Student: The target is a flavodoxin-like domain-containing protein from Thermodesulfobacteriota.

Target sequence: MDLYYFSYTGTSKEIALALARRFNAIPKEIKTYSFPYSFWLLLSFIPGFEIRANFEPPQSPYGVLVFPKWTFNCPPVTYFLKKISFEKLILIITYGGWREIPYGEYYKKLASKNCKEVEVIYIKRKLWERKKELSLLEIERNIKEVLNQFK

Starting minibinder sequence: SEEELRERAEELFREQKRLLQRKFGPGIEDSDRVFEKFKKSLQTRSPEEAREVSRRLRRAYRRVQ

Co-folded model of the target and the binder:
Amino acid sequence: MDLYYFSYTGTSKEIALALARRFNAIPKEIKTYSFPYSFWLLLSFIPGFEIRANFEPPQSPYGVLVFPKWTFNCPPVTYFLKKISFEKLILIITYGGWREIPYGEYYKKLASKNCKEVEVIYIKRKLWERKKELSLLEIERNIKEVLNQFK
Amino acid sequence: SEEELRERAEELFREQKRLLQRKFGPGIEDSDRVFEKFKKSLQTRSPEEAREVSRRLRRAYRRVQ
Repeated sequence: MDLYYFSYTGTSKEIALALARRFNAIPKEIKTYSFPYSFWLLLSFIPGFEIRANFEPPQSPYGVLVFPKWTFNCPPVTYFLKKISFEKLILIITYGGWREIPYGEYYKKLASKNCKEVEVIYIKRKLWERKKELSLLEIERNIKEVLNQFK
Repeated sequence: SEEELRERAEELFREQKRLLQRKFGPGIEDSDRVFEKFKKSLQTRSPEEAREVSRRLRRAYRRVQ
């Protein structure tokens, strides 16, 4: 299982590192430019826009990607999903509370161009902050169900 | 107002563009094309989307200023 993450404020990284411990996986960071917050925000208003990113190549047919919901687009993740393929990919989207479903559906469609099966798990940032252990167990259970090899 | 906030967003984008062109070179040299896409995105938003954009820009102005 390849475990990727992209994070700016740290919530997606925290979740990815916790999952890495649960699954004995090496977390793979998607790295990109050090743009200021306001510039990332402005770019996030452009649906489908990509920003180049660097990442370790996939080594497994199964992937997990943890990343935030920005307004309409997370450009380094958009770039990443156009460059990789998996048999099964799980998208874990950290969100604040606004229109997470359309955002997840967009990325599910994007990833499905290169991946055979794509599933989306949504985690509200405030729920994670308040109930980390319960949230982690729920995410782990969902991953195991999707991959079948952990049921 | 939504129009006022969109004008401020365009100003902020221009400022960021100038700063980033000095830092990033060829990877950002198509910044004029990016700016046009940004302007178009702001003009084609639904009222609900425009309100959310406005909210997020106000939060960002606090961090920048």

Tutor: All the structures and binding effects here are computed predictions, not measurements.

Student: The binder's Glu48, in helix 3, packs against and hydrogen-bonds to target Trp98, and forms a salt bridge with target Arg99. Does E48W strengthen binding?

Tutor: No, predicted binding gets much weaker. The mutant has no reliable placement on the target, so its contacts are unknown. Tryptophan cannot keep the salt bridge, which may be part of the cost.

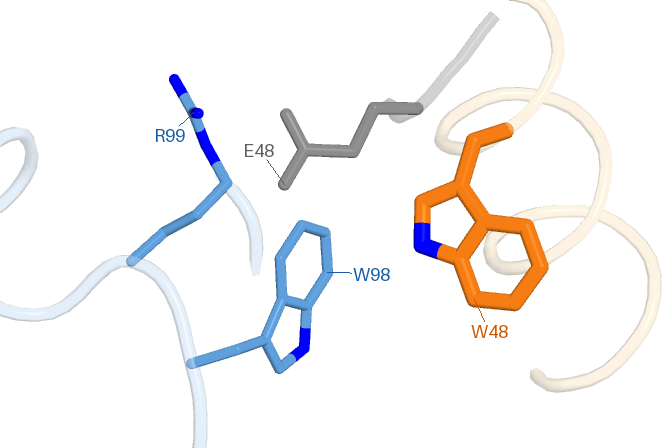
E48W beside target Trp98 and Arg99, with the old side chain gray, the new one orange and target residues blue. Each close-up shows one of several predicted models, with close polar atoms joined by dashes; the text goes by what most predictions agree on, which may be fewer bonds.

Student: Binder Lys37 grazes target Ile46, Arg45 rests on target Phe72, and Arg63 on target Tyr37. Is K37I+R45Q+R63M a weaker or stronger partner?

Tutor: Much weaker, the prediction suggests, with no trustworthy bound structure. Arginine can lie flat against aromatic rings, and losing that may matter, but the three effects cannot be separated.

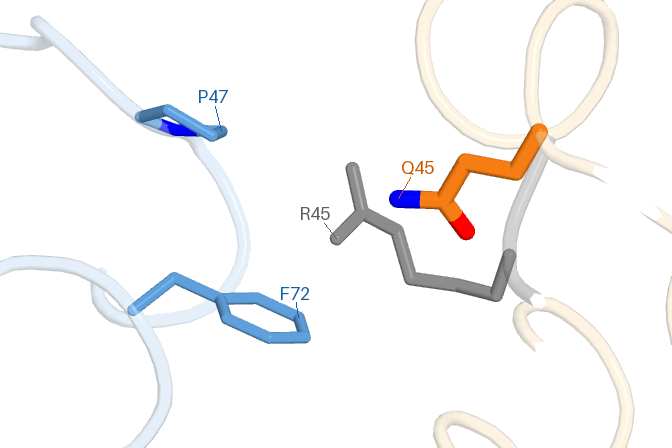
R45Q with target Pro47 and Phe72.

Student: Binder Phe38 touches target Leu42, Phe45 and Ile46, and Val53 touches target Phe45 and Phe72. Binder Arg56 meets target Leu41 and hydrogen-bonds to target Thr71. Is F38V+V53A+R56V harmful or helpful to the complex?

Tutor: Very harmful in the model, which leaves the binder's position uncertain. All three side chains shrink, probably leaving a hydrophobic stretch of the target poorly covered.

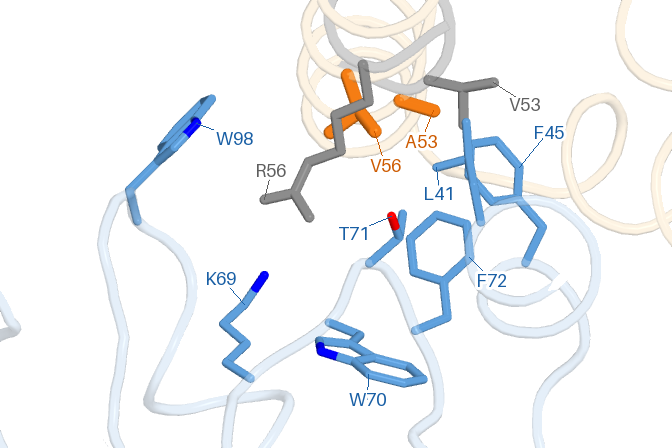
R56V and V53A with target Leu41, Phe45, Lys69, Trp70, Thr71, Phe72 and Trp98.

Student: Phe24, in the binder's helix 1, only brushes target Phe35. True or false: F24S would boost affinity.

Tutor: False; predicted affinity drops sharply, and no dependable arrangement emerges. So light a contact does not explain the loss. Perhaps the ring also supports the binder's own fold.

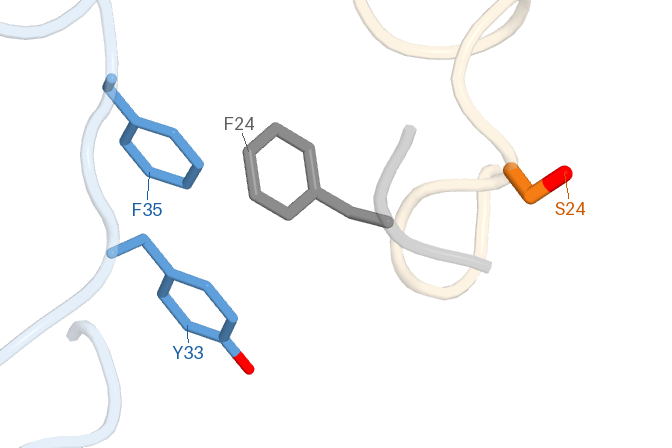
F24S laid onto the parent's pose, with target Tyr33 and Phe35.

Student: Besides touching target Leu41 and Thr71, binder Arg56 lies near the like charge of target Lys69. Is R56Y going to bind worse?

Tutor: Yes, far worse by prediction, with the new contacts unresolved. Any relief from repulsion seems outweighed by losing arginine's reach and its hydrogen bond to Thr71.

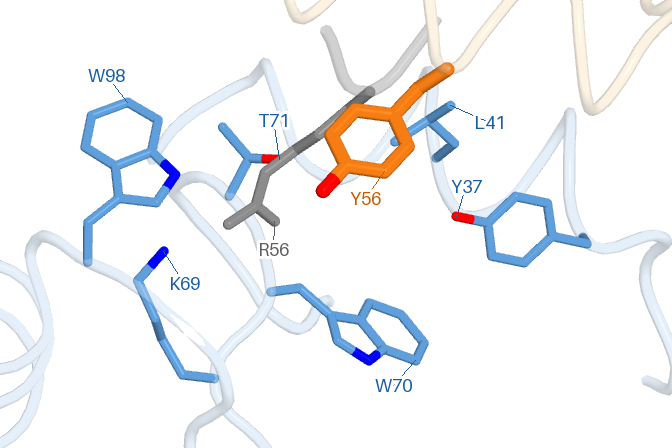
R56Y with target Tyr37, Leu41, Lys69, Trp70, Thr71 and Trp98.

Student: Arg45 reaches target Phe72 from a binder loop. Does R45I strengthen binding?

Tutor: No, computed binding is much weaker, and the complex is too uncertain to read. Short, branched isoleucine may fail to reach that ring, or may suit the loop poorly.

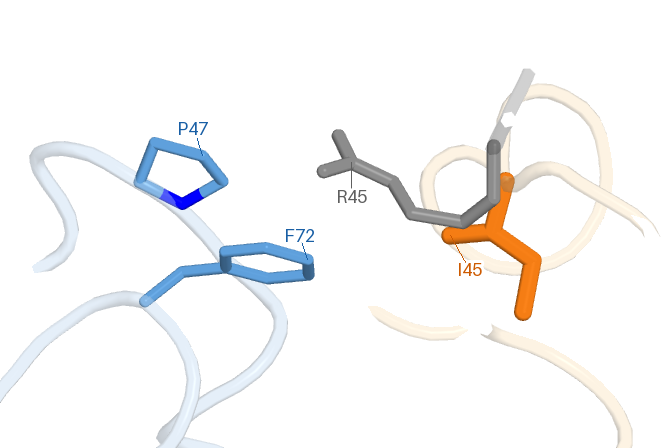
R45I with target Pro47 and Phe72.

Student: Gln16, in binder helix 1, hydrogen-bonds to target Ser38 and leans on target Leu42. Does Q16I make a weaker or stronger partner?

Tutor: Weaker, it appears from the prediction, which gives no firm placement. Isoleucine's side chain cannot hydrogen-bond, and this parent may depend on the link to Ser38.

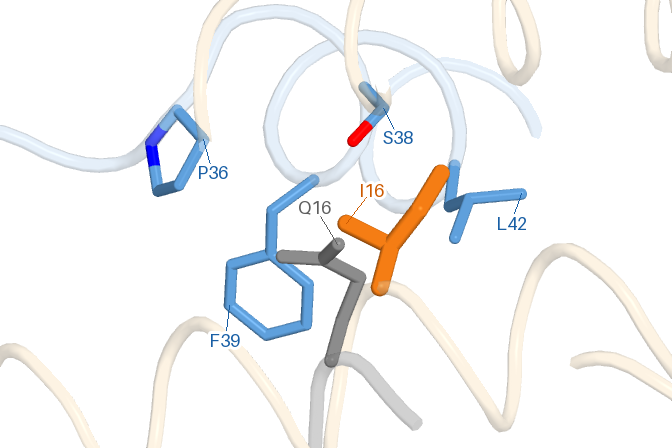
Q16I laid onto the parent's pose, with target Pro36, Ser38, Phe39 and Leu42.

Student: Back to binder Arg56, against target Leu41 and Thr71. Is R56M harmful or helpful?

Tutor: Very harmful, as modelled, and no new contacts can be trusted. Methionine is long and flexible too, so the loss suggests that arginine's charged, hydrogen-bonding tip matters.

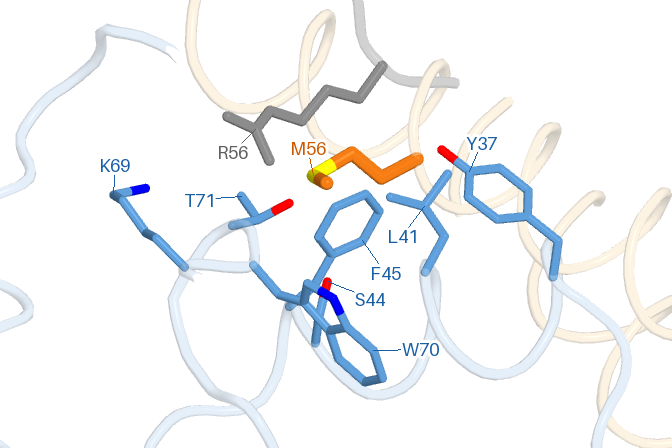
R56M laid onto the parent's pose, with target residues including Leu41, Phe45, Lys69 and Thr71.

Student: Binder Leu20 sits against target Phe35 and Phe39, Glu52 against target Trp98, and Ala60 just reaches target Tyr37 and Leu41. True or false: L20H+E52S+A60G would boost affinity.

Tutor: False; expected affinity falls steeply, with no clear binding mode. Histidine brings polarity to an oily patch, serine offers little packing surface, and glycine can loosen a helix. Any of these could contribute.

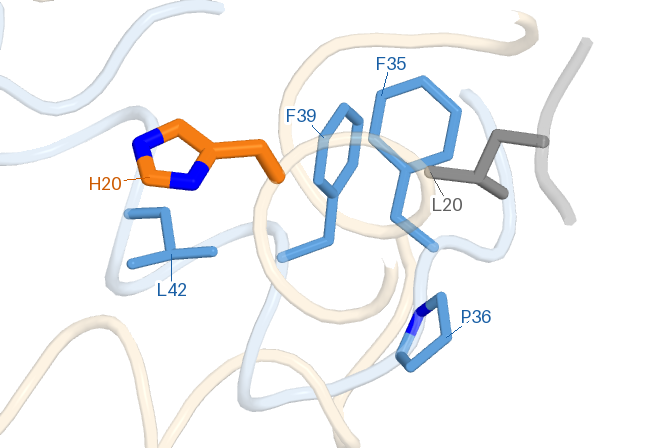
L20H laid onto the parent's pose, with target Phe35, Pro36, Phe39 and Leu42.

Student: Phe38, in binder helix 2, nestles against target Leu42, Phe45 and Ile46. Is F38Q going to bind worse?

Tutor: Yes, much worse in the prediction, which cannot place the binder securely. A polar amide is probably a poor substitute for a ring among these hydrophobic side chains.

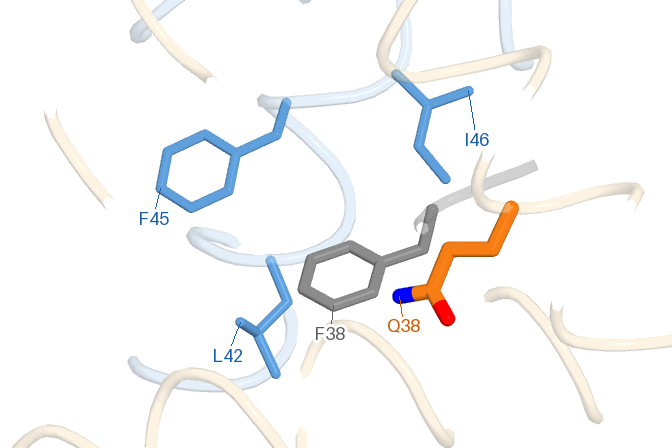
F38Q laid onto the parent's pose, with target Leu42, Phe45 and Ile46.

Student: Binder Phe13 contacts target Leu42, Ala60 skims target Tyr37 and Leu41, and Arg63 rests on that same tyrosine. Does F13Y+A60F+R63K strengthen binding?

Tutor: No, modelled binding weakens greatly, and the geometry is unresolved. A ring in place of alanine might crowd the target, though the added hydroxyl or the shorter lysine could also be responsible.

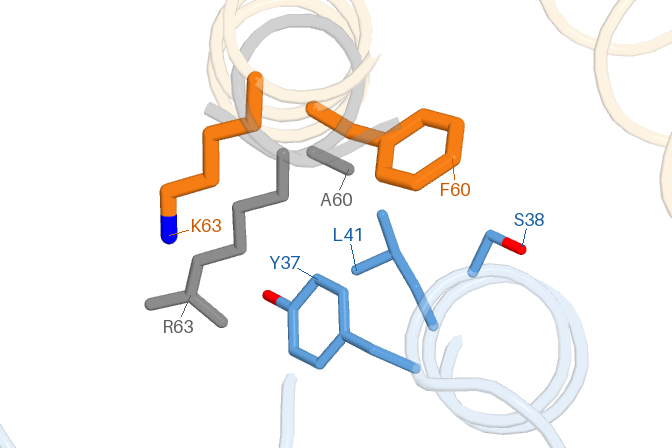
A60F and R63K with target Tyr37, Ser38 and Leu41.

Student: What about trimming binder Arg56, with its hydrogen bond to target Thr71, to serine? Is R56S a weaker or stronger partner?

Tutor: Weaker by prediction, though less severely than with tyrosine or methionine. Its contacts are uncertain. Serine is probably too short to do arginine's job, but may be easier to accommodate than a bulky substitute.

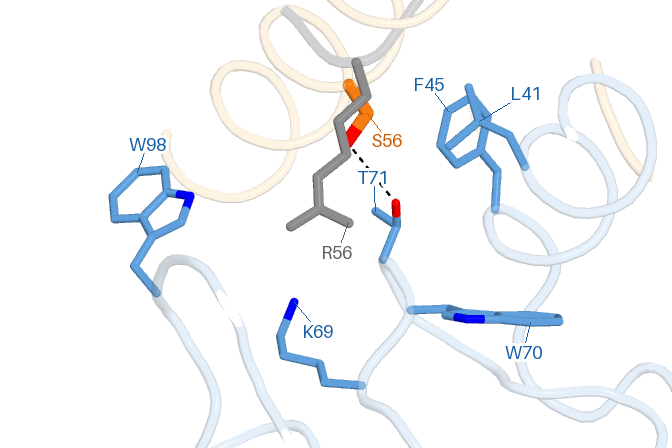
R56S with target Leu41, Phe45, Lys69, Trp70, Thr71 and Trp98.

Student: Lys17, in binder helix 1, has no consistent contact with the target. True or false: K17L would boost affinity.

Tutor: True, predicted affinity rises greatly, and this mutant becomes the parent. Leu17 packs against target Leu42. Binder Phe13 gains target Phe45, Phe24 gains target Pro36, and Leu20 trades target Phe35 for Ser38. Binder Leu12 leaves target Leu42, and Gln16 loses its hydrogen bond to target Ser38. Replacing a charge with a hydrophobic side chain probably lets helix 1 settle better against the target's oily helix.

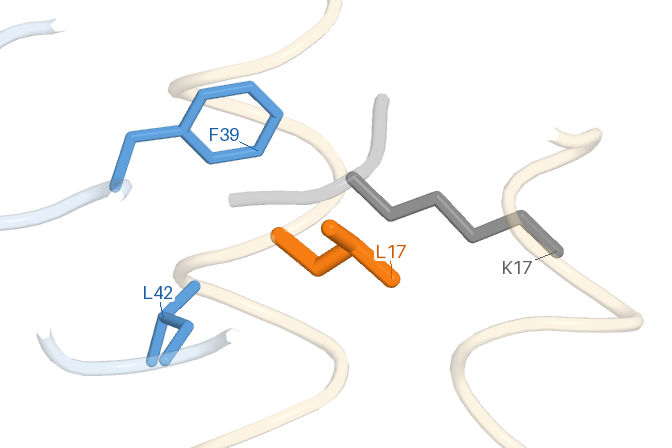
K17L with target Phe39 and Leu42, the earlier binder laid onto the mutant's pose.

Student: In this parent, Leu20 touches target Ser38, Phe39 and Leu42, and Phe24 touches target Pro36. Binder Arg56 meets target Leu41 and Phe45 and still bonds to Thr71. Is L20Y+F24R+R56M harmful or helpful?

Tutor: Very harmful, the model indicates, with no credible bound position. R56M was already costly alone in the earlier parent, and putting a hydroxyl and a charge by a largely nonpolar surface may add to that.

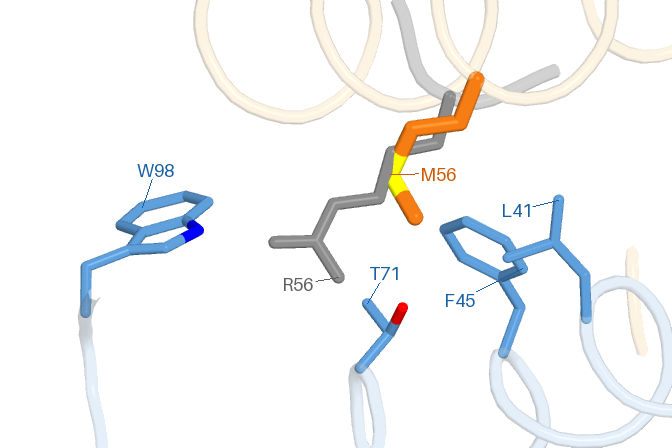
R56M with target Leu41, Phe45, Thr71 and Trp98.

Student: Binder Phe13 and Leu17 share target Leu42, with Phe13 also on target Phe45. Ile28, in a binder loop, touches target Phe35, Phe39 and Ile51. Is F13M+L17D+I28T going to bind worse?

Tutor: Yes, it is predicted to bind far worse, and its contacts cannot be assigned. Aspartate returns a charge to position 17, which seems to prefer a hydrophobic residue, but the other mutations may erode packing too.

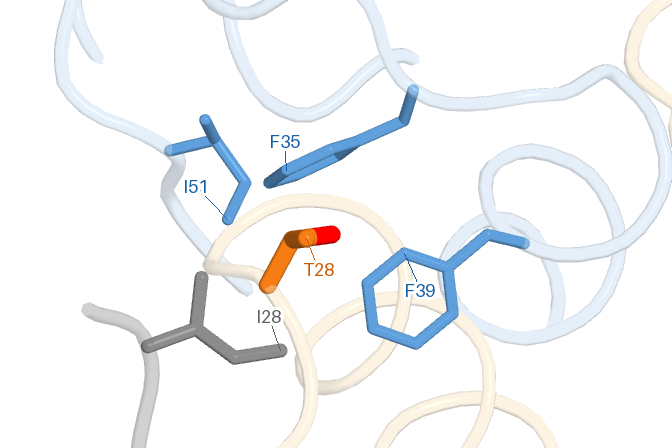
I28T laid onto the parent's pose, with target Phe35, Phe39 and Ile51.

Student: Ser54, in binder helix 3, makes no lasting contact with the target. Does S54L strengthen binding?

Tutor: Yes, it strengthens predicted binding, and joins K17L in the parent. Leu54 makes no regular target contact either, so the interface does not explain the gain. Leucine favors helices more than serine does and might steady the binder.

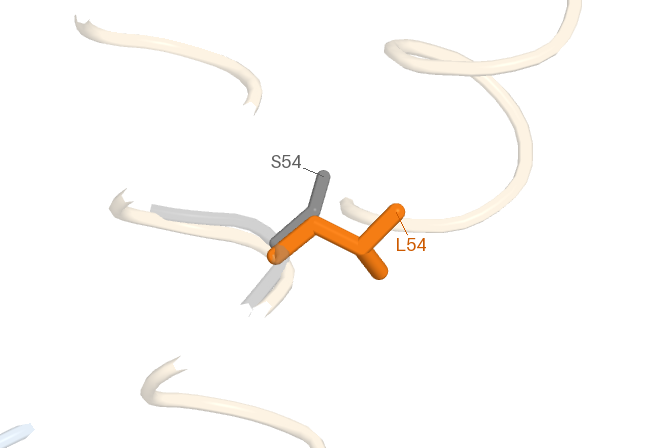
S54L, with no target residue close enough to be drawn.

Student: Binder Val34 lies on target Phe49 and Arg45 on target Phe72, while Arg63 now only grazes target Tyr37. Is V34W+R45F+R63F a weaker or stronger partner?

Tutor: Much weaker, as computed. Trp34 touches target Ile46, Gly48 and Phe49, the binder's new Phe45 touches target Phe72, Trp98 and Arg99, and Phe63 meets target Ser38. But the binder shifts. Its Phe13, Phe24 and Ile28 find new partners, while Phe13 and Leu17 lose target Leu42, and Leu20 loses target Ser38. The added rings may make their contacts at the expense of helix 1's fit.

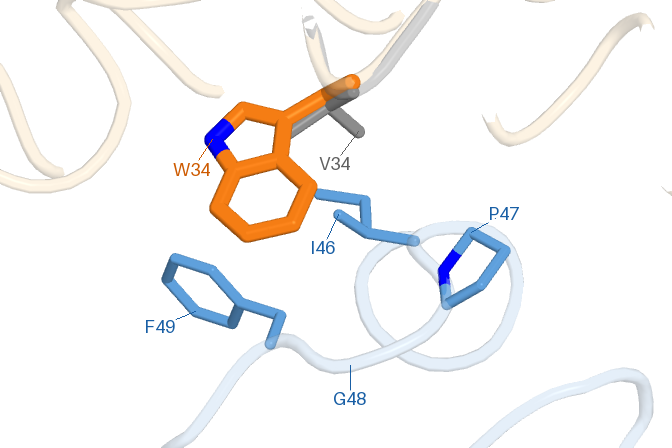
V34W with target Ile46, Pro47, Gly48 and Phe49, the parent laid onto the mutant's pose.

Student: Binder Gln16 touches target Leu42, Leu20 touches target Ser38, Phe39 and Leu42, and the loop's Glu29 touches target Phe49. True or false: Q16I+L20F+E29I would boost affinity.

Tutor: True, predicted affinity goes up, and all three mutations are kept. Ile16 stays on target Leu42, Phe20 covers target Pro36, Ser38 and Phe39, and Ile29 now meets Phe39 too. More hydrophobic surface plausibly suits this patch, though no single mutation can take the credit. Q16I was unfavorable alone, but the hydrogen bond to Ser38 had since gone with K17L, so replacing glutamine may now cost less.

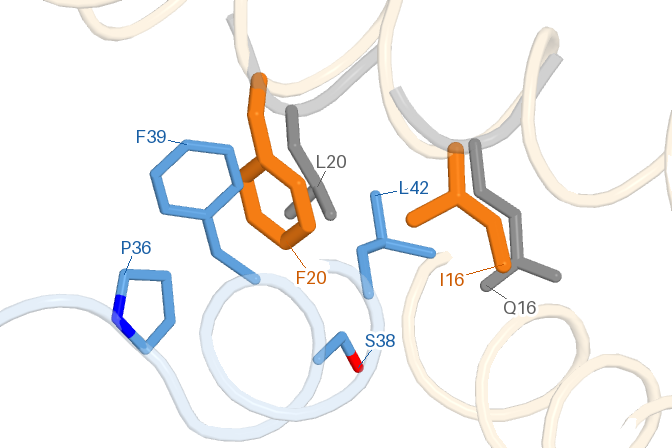
L20F and Q16I with target Pro36, Ser38, Phe39 and Leu42.

Student: Which design ranks highest overall?

Tutor: The one carrying Q16I+K17L+L20F+E29I+S54L. It is predicted to bind far better than the start, with a confidently modelled interface.

Its sequence: SEEELRERAEELFREILRLFQRKFGPGIIDSDRVFEKFKKSLQTRSPEEAREVLRRLRRAYRRVQ

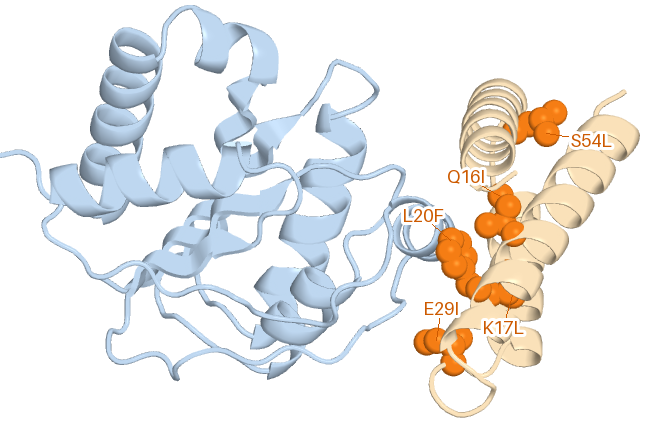
The whole final complex, with the target pale blue, the binder pale orange and side chains that differ from the start as orange spheres.

Student: So what does this target want from a binder?

Tutor: The predictions favor hydrophobic cover for the target's helix around Phe39, Leu42 and Phe45 and its flanking loops. The binder supplies it with rings at 13, 20 and 24 and aliphatic side chains at 16, 17, 28 and 29, continued by Val34, Phe38, Val53 and Leu57. Single mutations support Leu17, Phe24 and Phe38 most directly, and also favor Leu54 away from the interface.

They also favor keeping particular polar residues: Arg56 for its hydrogen bond to target Thr71, despite the nearby lysine, and Arg45 against target Phe72. Binder Ser41 bonds to the backbone of target Phe45 and Glu49 pairs with target Arg99, though neither is varied here. Binder Glu48 is preferred to tryptophan, even though it is not among the final contacts.

The predictions argue against charged or polar side chains on the hydrophobic face, against shrinking its central residues, and against adding bulk that pulls helix 1 off target Leu42.